Fitting a minibinder to a hemerythrin domain

The site on this target, a hemerythrin domain-containing protein from Marinobacterium, poses a problem of mixed chemistry. Its largely helical surface sets arginines, lysines and acidic residues around histidines, a leucine and a valine. A binder must cover the nonpolar parts while leaving the charged groups either paired or in water.

Target sequence: MKRVPQLRDLSDDHHQGLVLARKAKMAALGQKEPCGPEIWAEVEAVFRRELEPHFEIEESFIAEPLRAAGESQLAQRLCDEHEALRQYLMPGHPRTLDDLRLFGELLQQHIRFEERELFQVAQHKLTSEELGAVAQACHDRDRET

Starting binder, a minibinder of 63 residues: MSEIGLLIYYFRRSAAGFRDRREAERRYKELWHEFLESDAEDDEEELNELFELRDDLNERFDQ

Computed backbone of the complex, before any changes:
């Protein structure tokens, strides 16, 4: 099903997210523990720079309107998976190869959930004004960066 | 060959004619959206092909 234009910037973000997920999974398969600090530093940098702003837009401009439209389970899953991904990157969280692989698997699964389930429902349930707010938030983010 | 696999195949054939980085990026982004809009459940091979394709284009057009 064709993506509405107002969500295309978020779908563009998903390319870098899936690149990161693949890199994490491949690094975990090809390395022994302890995992090199360079790969985790790259994961953290890309996550903070690319994914965190993306998550904040989705939480503010998709999850909240979806709750109001009666899609509380989808909105909750979106926010829960965002928090699970954030927890991998908190200070003190283990930095093993297993954690790197699990992070990559969750990130890939999460992005596919957004494209195949979340965005499908959002483009039909959100009003044109609400979808326009998503597009404006993406534009404002890109102007600041 | 899957539907998205066929799109990737035709993209590779078209890529020989790309003139600059801007055209390559635009055409790759269009293919990316086709992939994301596909309904395939098991598309890991196609995803890996897309990443290899992106790397090939970057190598061709980057300095």
């Amino acid at each position: 099903m064709k993506r509405v234009p107002q969500l295309r910037d978020l779908s563009d973000d998903h390319h870098q997210g899936l690149v990161l997920a693949r890199k994490a999974k491949m690094a975990a398969l090809g390395q022994k523990e302890p995992c090199g600090p360079e790969i985790w530093a790259e994961v953290e940098a890309v996550f903070r720079r690319e994914l965190e702003p993306h998550f904040e837009i989705e939480e503010s401009f998709i999850a909240e309107p979806l709750r109001a439209a009666g899609e509380s389970q989808l909105a909750q899953r979106l926010c829960d998976e965002h928090e699970a991904l954030r927890q991998y990157l908190m200070p003190g969280h283990p930095r093993t190869l297993d954690d790197l692989r699990l992070f990559g698997e969750l990130l890939q699964q999460h992005i596919r959930f957004e494209e195949r389930e979340l965005f499908q429902v959002a483009q039909h349930k959100l009003t044109s004004e609400e979808l326009g707010a998503v597009a404006q938030a993406c534009h404002d983010r890109d102007r600041e960066t | 060959m899957s539907e998205i696999g066929l799109l990737i195949y035709y993209f590779r054939r078209s890529a020989a004619g790309f003139r600059d980085r801007r055209e390559a990026e635009r055409r790759y982004k269009e293919l990316w959206h086709e992939f994301l809009e596909s309904d395939a459940e098991d598309d890991e091979e196609e995803l890996n092909e897309l990443f290899e394709l992106r790397d090939d284009l970057n190598e061709r057009f980057d300095q």

All structures and effects on binding here are computational judgements from a modelled interface, and none is measured.

At the start, the binder's second helix lays Y28, K29, W32, H33, F35, L36 and E37 against the target. A loop carrying A40 and D43 follows, and the third helix contributes E44, N48 and F51. Each design is made from the best one so far, called the parent, and compared with it. Replacements always refer to the binder.

Design 1. Does binding get worse or better with Y28I/E44Q? Result: most likely neither, according to the prediction. On helix 2, isoleucine gives up the tyrosine's packing and hydrogen bond with target H15. On helix 3, the neutral Q44 keeps a hydrogen bond to target Q108 but loses the salt bridge to K25. Binder W32 shifts to hydrogen bond with H15, which may compensate. The parent stays.

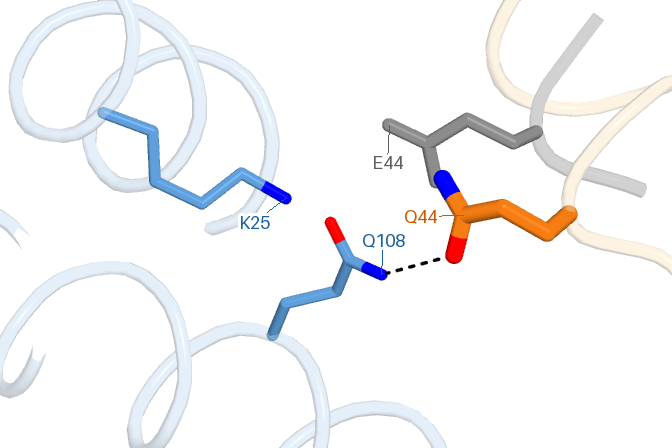
E44Q near target K25 and Q108, with the old side chain gray, the new one orange and target residues blue, as in all the close-ups. Each close-up shows one of several predicted models, with close polar atoms joined by dashes; only those that persist from model to model count as bonds in the text.

Design 2. Does E37D damage binding? Result: it does not; predicted binding is stable. E37, on helix 2, lies against target M1, K2 and R3, hydrogen bonds to the R3 backbone and forms a salt bridge with R8. Aspartate, one carbon shorter, only grazes M1 and K2. Those contacts apparently add little, perhaps because the end of a chain is often mobile. The parent is kept.

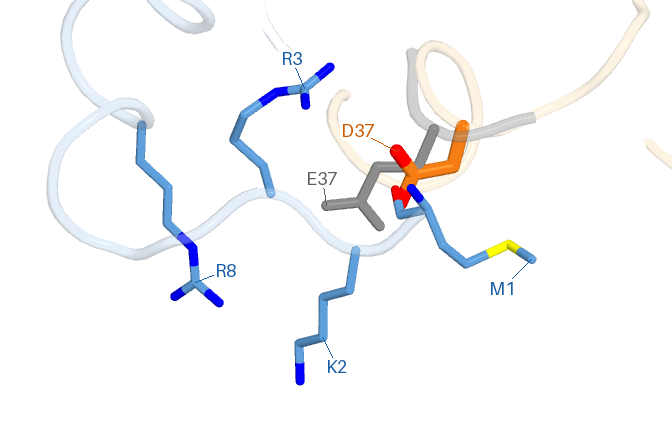
E37D with target M1, K2, R3 and R8.

Design 3. After R54G, does binding go down? Result: no, it is predicted to stay level. R54, on helix 3, only brushes target H15, so removing its side chain takes little from the interface. Elsewhere, binder D42 gains a salt bridge to target R116. Glycine generally destabilizes helices, but no net cost shows here. The replacement is not carried forward.

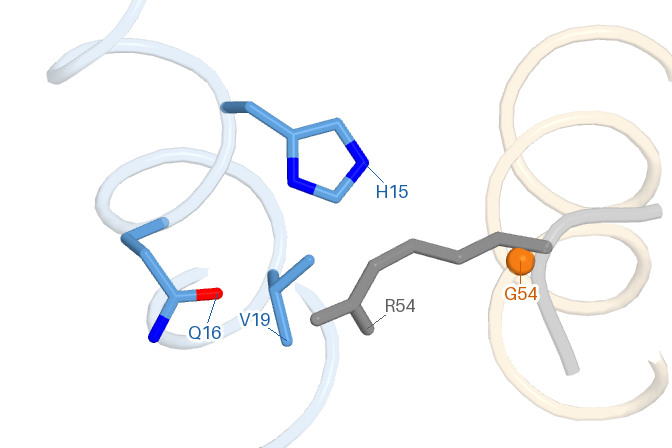
R54G with target H15, Q16 and V19.

Design 4. Would F35W/E37K make a stronger or weaker binder? Result: weaker, in the prediction. In the parent, F35 on helix 2 rests against target R112, and E37 pairs with target R8. The variant cannot be placed reliably on the target, so its contacts are unknown. Lysine would bring positive charge toward K2, R3 and R8, and tryptophan may be too bulky, but the two effects cannot be separated. Both replacements are dropped.

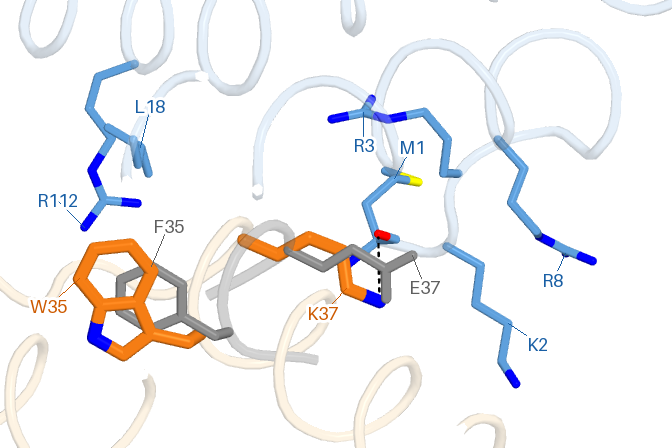
F35W/E37K with target M1, K2, R3, R8, L18 and R112.

Design 5. Is W32Q/N48L worth pursuing? Result: no, it is predicted to bind worse. W32, on helix 2, covers target H14, H15 and L18 and hydrogen bonds to the S11 backbone. N48, on helix 3, hydrogen bonds to target R22. Glutamine lacks the broad ring face, and leucine cannot make that hydrogen bond. With no dependable model of this complex, either could be responsible. The parent remains.

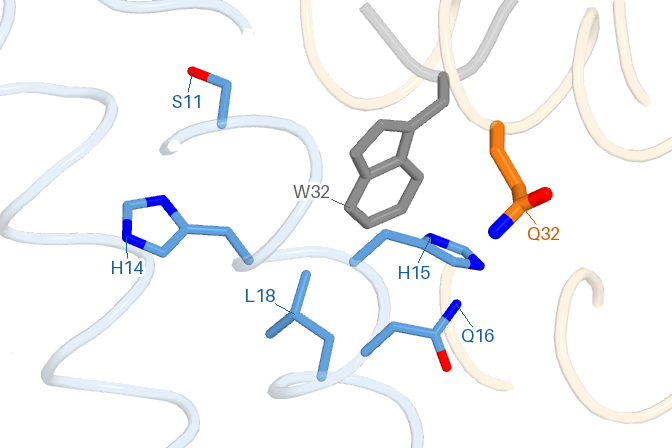
W32Q with target S11, H14, H15, Q16 and L18.

Design 6. Is the N48Q variant a weaker or stronger partner? Result: apparently neither, as modelled. Glutamine carries the same amide as asparagine on a longer stem, and it still hydrogen bonds to target R22. The flexible arginine can presumably meet either length. The parent is unchanged.

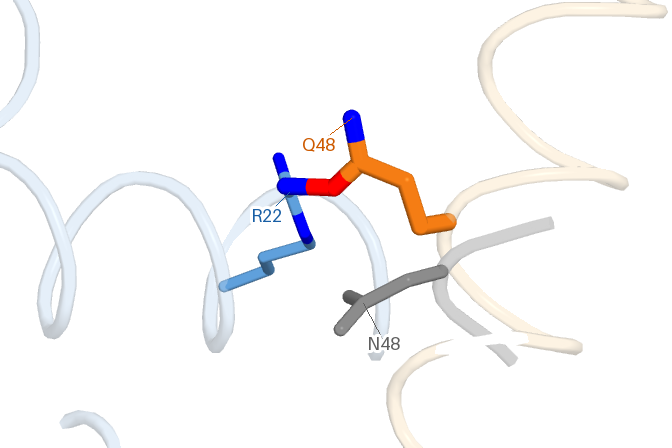
N48Q with target R22.

Design 7. Is binding worse or better with E44N? Result: probably neither; the prediction is about the same. The short, neutral asparagine loses both the salt bridge to target K25 and the hydrogen bond to Q108. The neighbouring binder residue D43 picks up both partners, which suggests that this acidic stretch has a substitute ready. E44 is retained.

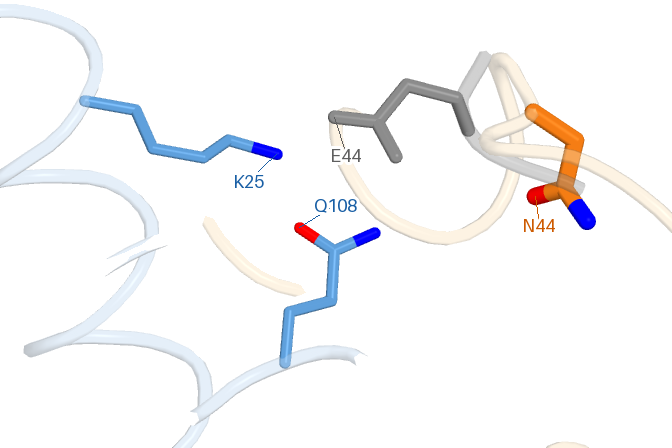
E44N with target K25 and Q108.

Design 8. Does W32Q/E41D harm binding? Result: it does; predicted binding suffers. E41, in the loop, makes only glancing contact with target R116, whereas W32 covers H14, H15 and L18. No trustworthy arrangement of the complex emerges. W32Q has now fared worse with two different companions, so losing the ring is the likelier cause, although it is not tested alone. Neither replacement is kept.

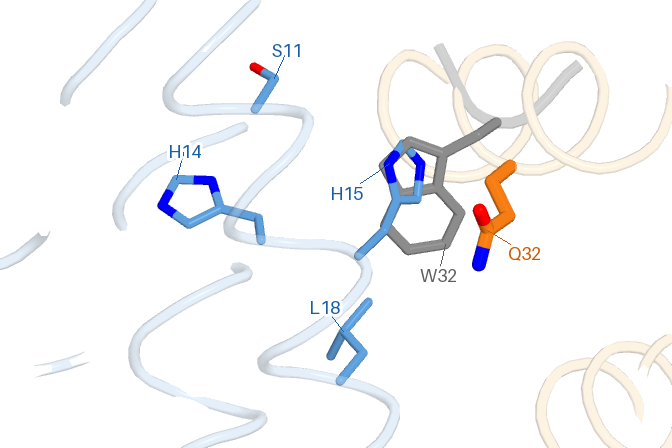
W32Q with target S11, H14, H15 and L18.

Design 9. Does binding fall after A40N? Result: no, it holds level in the prediction. A40, in the loop, hydrogen bonds to target R116 through its backbone, while N40 has no lasting contact with the target. That bond seems dispensable, as an exposed hydrogen bond often is when water can take its place. The parent stands.

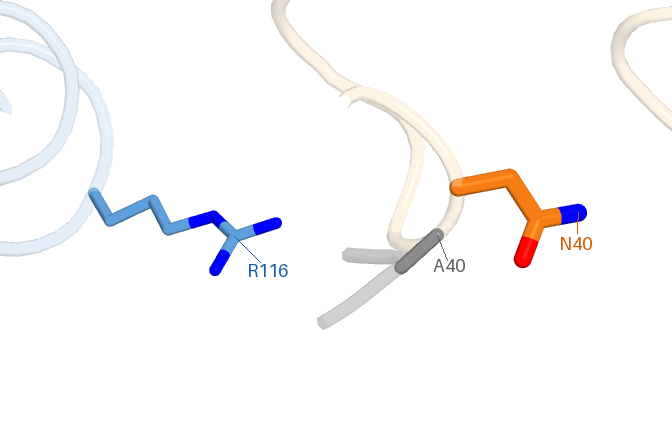
A40N with target R116.

Design 10. With E44Y, would you call the binder stronger or weaker? Result: neither; computed binding is comparable to before. Tyrosine gives up the links to target K25 and Q108. It lies against target R22 instead and makes a backbone hydrogen bond with it. Aromatic rings pack well on arginine, so this may be an even exchange. E44 stays.

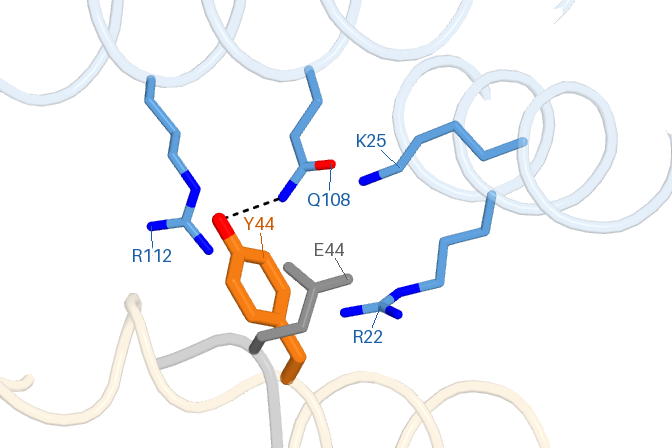
E44Y with target R22, K25, Q108 and R112.

Design 11. Is W32H/H33N worth taking further? Result: no, its predicted binding is worse. In the parent, W32 covers target H14, H15 and L18, while H33 packs against R8 and S11 and hydrogen bonds to D12. Both replacements shrink side chains on helix 2, and histidine is much more polar than tryptophan. Lost packing is a plausible cause, but the binder's placement is too uncertain to show it. Both are discarded.

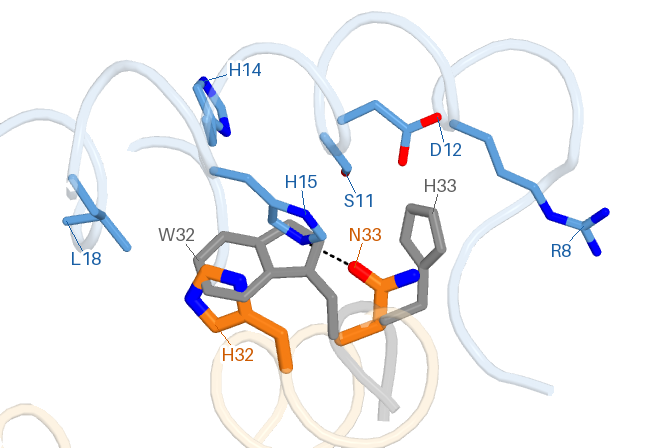
W32H/H33N with target R8, S11, D12, H14, H15 and L18.

Design 12. Does E44R/F51Y give a weaker or stronger partner? Result: weaker, the prediction suggests. F51, on helix 3, sits against target H15, L18, V19 and R22, and tyrosine would add a hydroxyl to this largely nonpolar contact. Position 44 has accepted neutral residues, but arginine reverses its charge beside target K25. Either could hurt, and there is no reliable structure to decide between them. The parent continues.

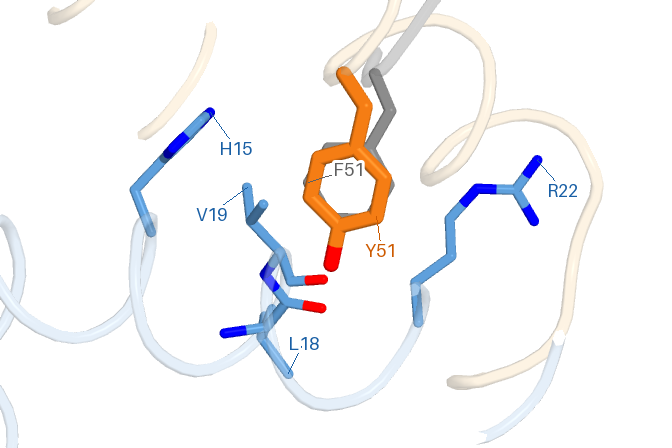
F51Y with target H15, L18, V19 and R22.

Design 13. Does binding get worse or better with D43E/F51Q? Result: most likely worse, by the prediction. D43, in the loop, forms salt bridges with target R112 and R116, and glutamate preserves its charge. Glutamine at 51 is the greater chemical change, offering a polar amide to target L18 and V19. That makes F51Q the main suspect, though it is not isolated and the new contacts cannot be modelled with confidence. Neither is adopted.

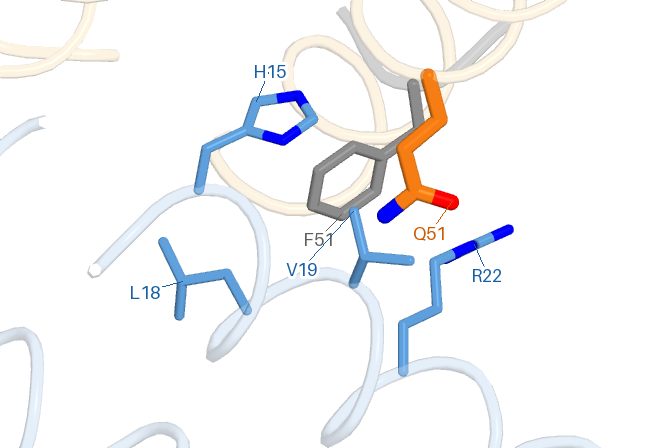
F51Q with target H15, L18, V19 and R22.

Design 14. Does W32F/D42L damage binding? Result: it does not; predicted binding improves. F32 keeps the packing on target H15 and L18 without the tryptophan's hydrogen bond to S11, so a nonpolar ring appears sufficient. In the loop, D42 has no consistent contact, whereas L42 packs against target R112 and makes a backbone hydrogen bond to Q108. Binder E41 also gains a backbone hydrogen bond to R112, and binder L47 reaches target L18. Closer nonpolar packing may explain the gain, but the credit belongs to the pair. This becomes the parent.

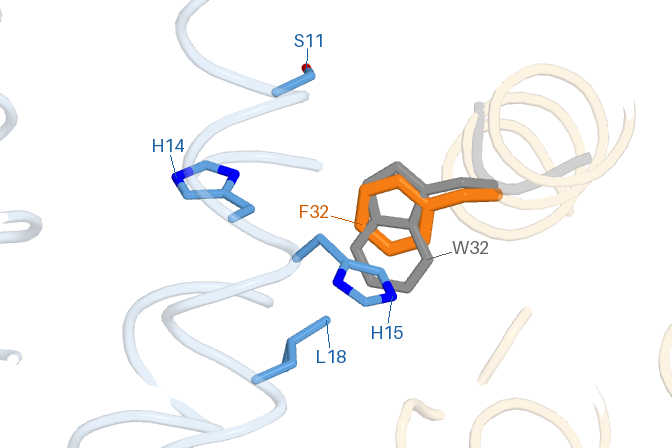
W32F with target S11, H14, H15 and L18.

Design 15. After K29R/N48A, does binding go down? Result: no, it is predicted to go up instead. On helix 2, R29 keeps the lysine's salt bridge to target D12 and also packs against it, despite approaching the like charge of R8. A48 gives up the hydrogen bond to target R22 and hardly meets it. Arginine's broad charged group may suit D12, and alanine favors helix formation, but their contributions are not separated. Both replacements pass into the new parent.

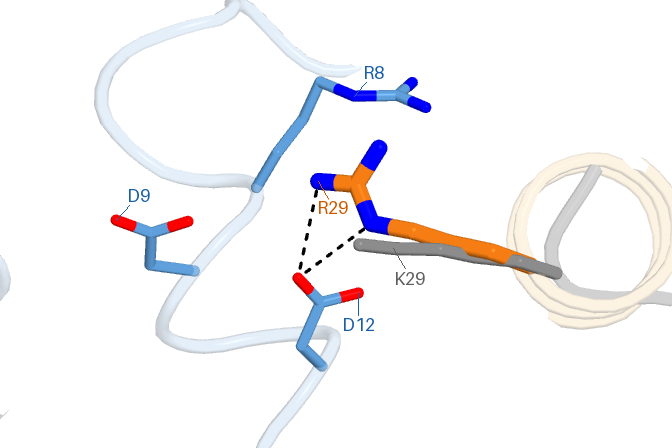
K29R with target R8, D9 and D12.

Design 16. Would F51L make the binder stronger or weaker? Result: stronger, as computed. Leucine keeps the packing on target H15, L18 and V19 but leaves R22, against which binder A48 now settles. Binder L42 loses its contacts with Q108 and R112 in this model, yet the design improves. Because this is a single replacement, the gain belongs to L51. A smaller side chain that is still nonpolar probably lets helix 3 seat better. This design is now the parent.

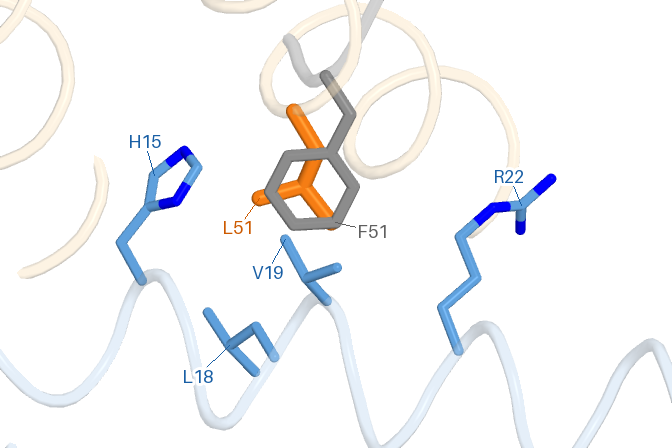
F51L with target H15, L18, V19 and R22.

Design 17. Is D39E worth pursuing? Result: not for binding, which is predicted to be unchanged. This loop residue hydrogen bonds to target R116 through its backbone both before and after. Lengthening the side chain at the same charge would be expected to matter little to such a contact. D39 remains.

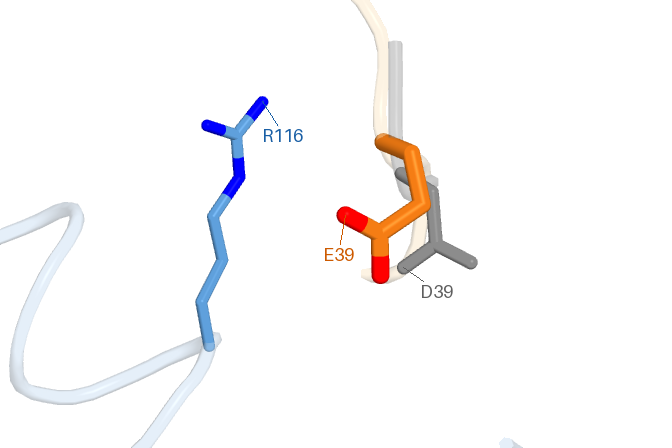
D39E with target R116.

Design 18. Is the R29K/F35T variant a weaker or stronger partner? Result: far weaker, it appears from the prediction. In the parent's model, R29 forms salt bridges with both target D9 and D12, while lysine reaches only D12. F35 only skims target L18 and R112, and threonine makes no stable contact. Binder L36 and L42 also lose packing on S11 and Q108. These changes hardly explain so large a drop, especially as earlier parents carry K29. The ring at 35 may support the binder's own fold, and threonine is a poor helix former, but this is inference. The parent is kept.

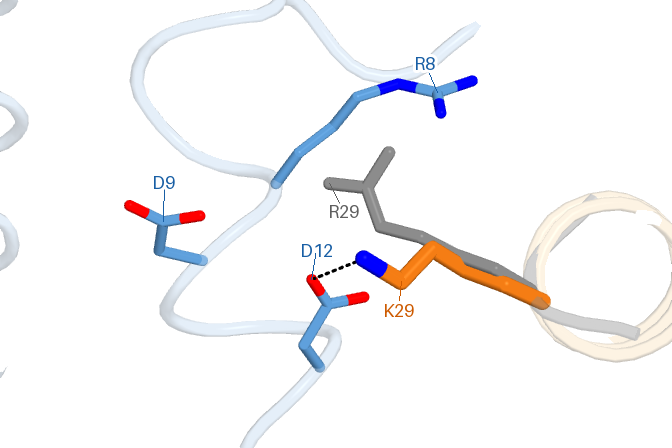
R29K with target R8, D9 and D12.

Design 19. Is binding worse or better with D39E/A40D? Result: most likely neither, as predicted. E39 keeps the backbone hydrogen bond to target R116. D40 keeps the alanine's backbone bond to R112 and adds one to R116, as does binder S38. The added carboxylate forms no salt bridge, and the extra hydrogen bonds bring no clear benefit. The parent stays.

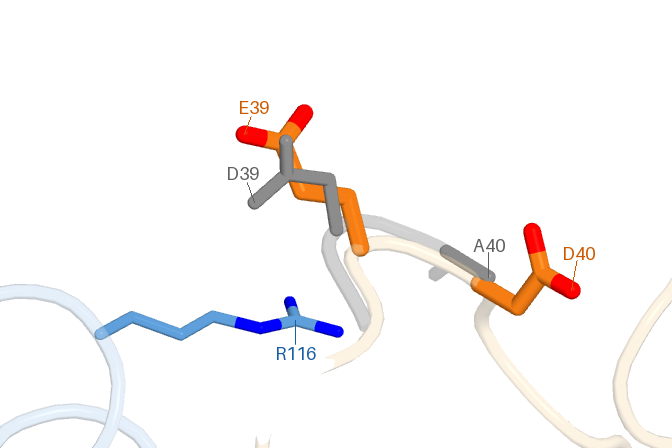
D39E/A40D with target R116.

The best binder overall is design 16, which carries K29R/W32F/D42L/N48A/F51L. Its modelled interface is confident, and it is predicted to bind far better than the starting design.

Final sequence: MSEIGLLIYYFRRSAAGFRDRREAERRYRELFHEFLESDAELDEEELAELLELRDDLNERFDQ

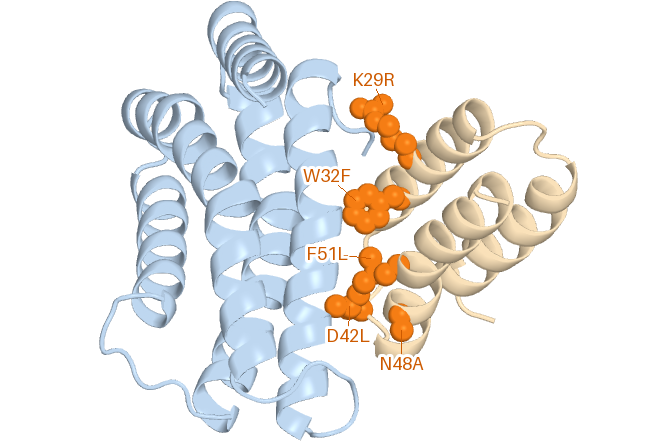
The whole final complex, with the target pale blue, the binder pale orange and the side chains that differ from the start as orange spheres.

For this target, the predictions favor nonpolar side chains of moderate size over the patch formed by H14, H15, L18 and V19. Binder positions 32 and 51 appear to carry this contact, with phenylalanine at 32 and leucine at 51. Every design with a more polar replacement at either position fares worse, though each includes a second change.

Around that patch, the favored binder offers R29 to target D9 and D12, H33 to R8, S11 and D12, L42 to Q108, and a small A48 to R22. R29, L42 and A48 each arrive as part of a pair, so their individual worth is uncertain. F35 is best kept, since both designs that replace it lose ground.

The polar rim is more forgiving: shortening E37, neutralizing E44 or adding backbone hydrogen bonds in the loop changes predicted binding little. The predictions argue for caution with positive charge at 37 or 44, which face basic target residues, and above all against polar groups at 32 and 51.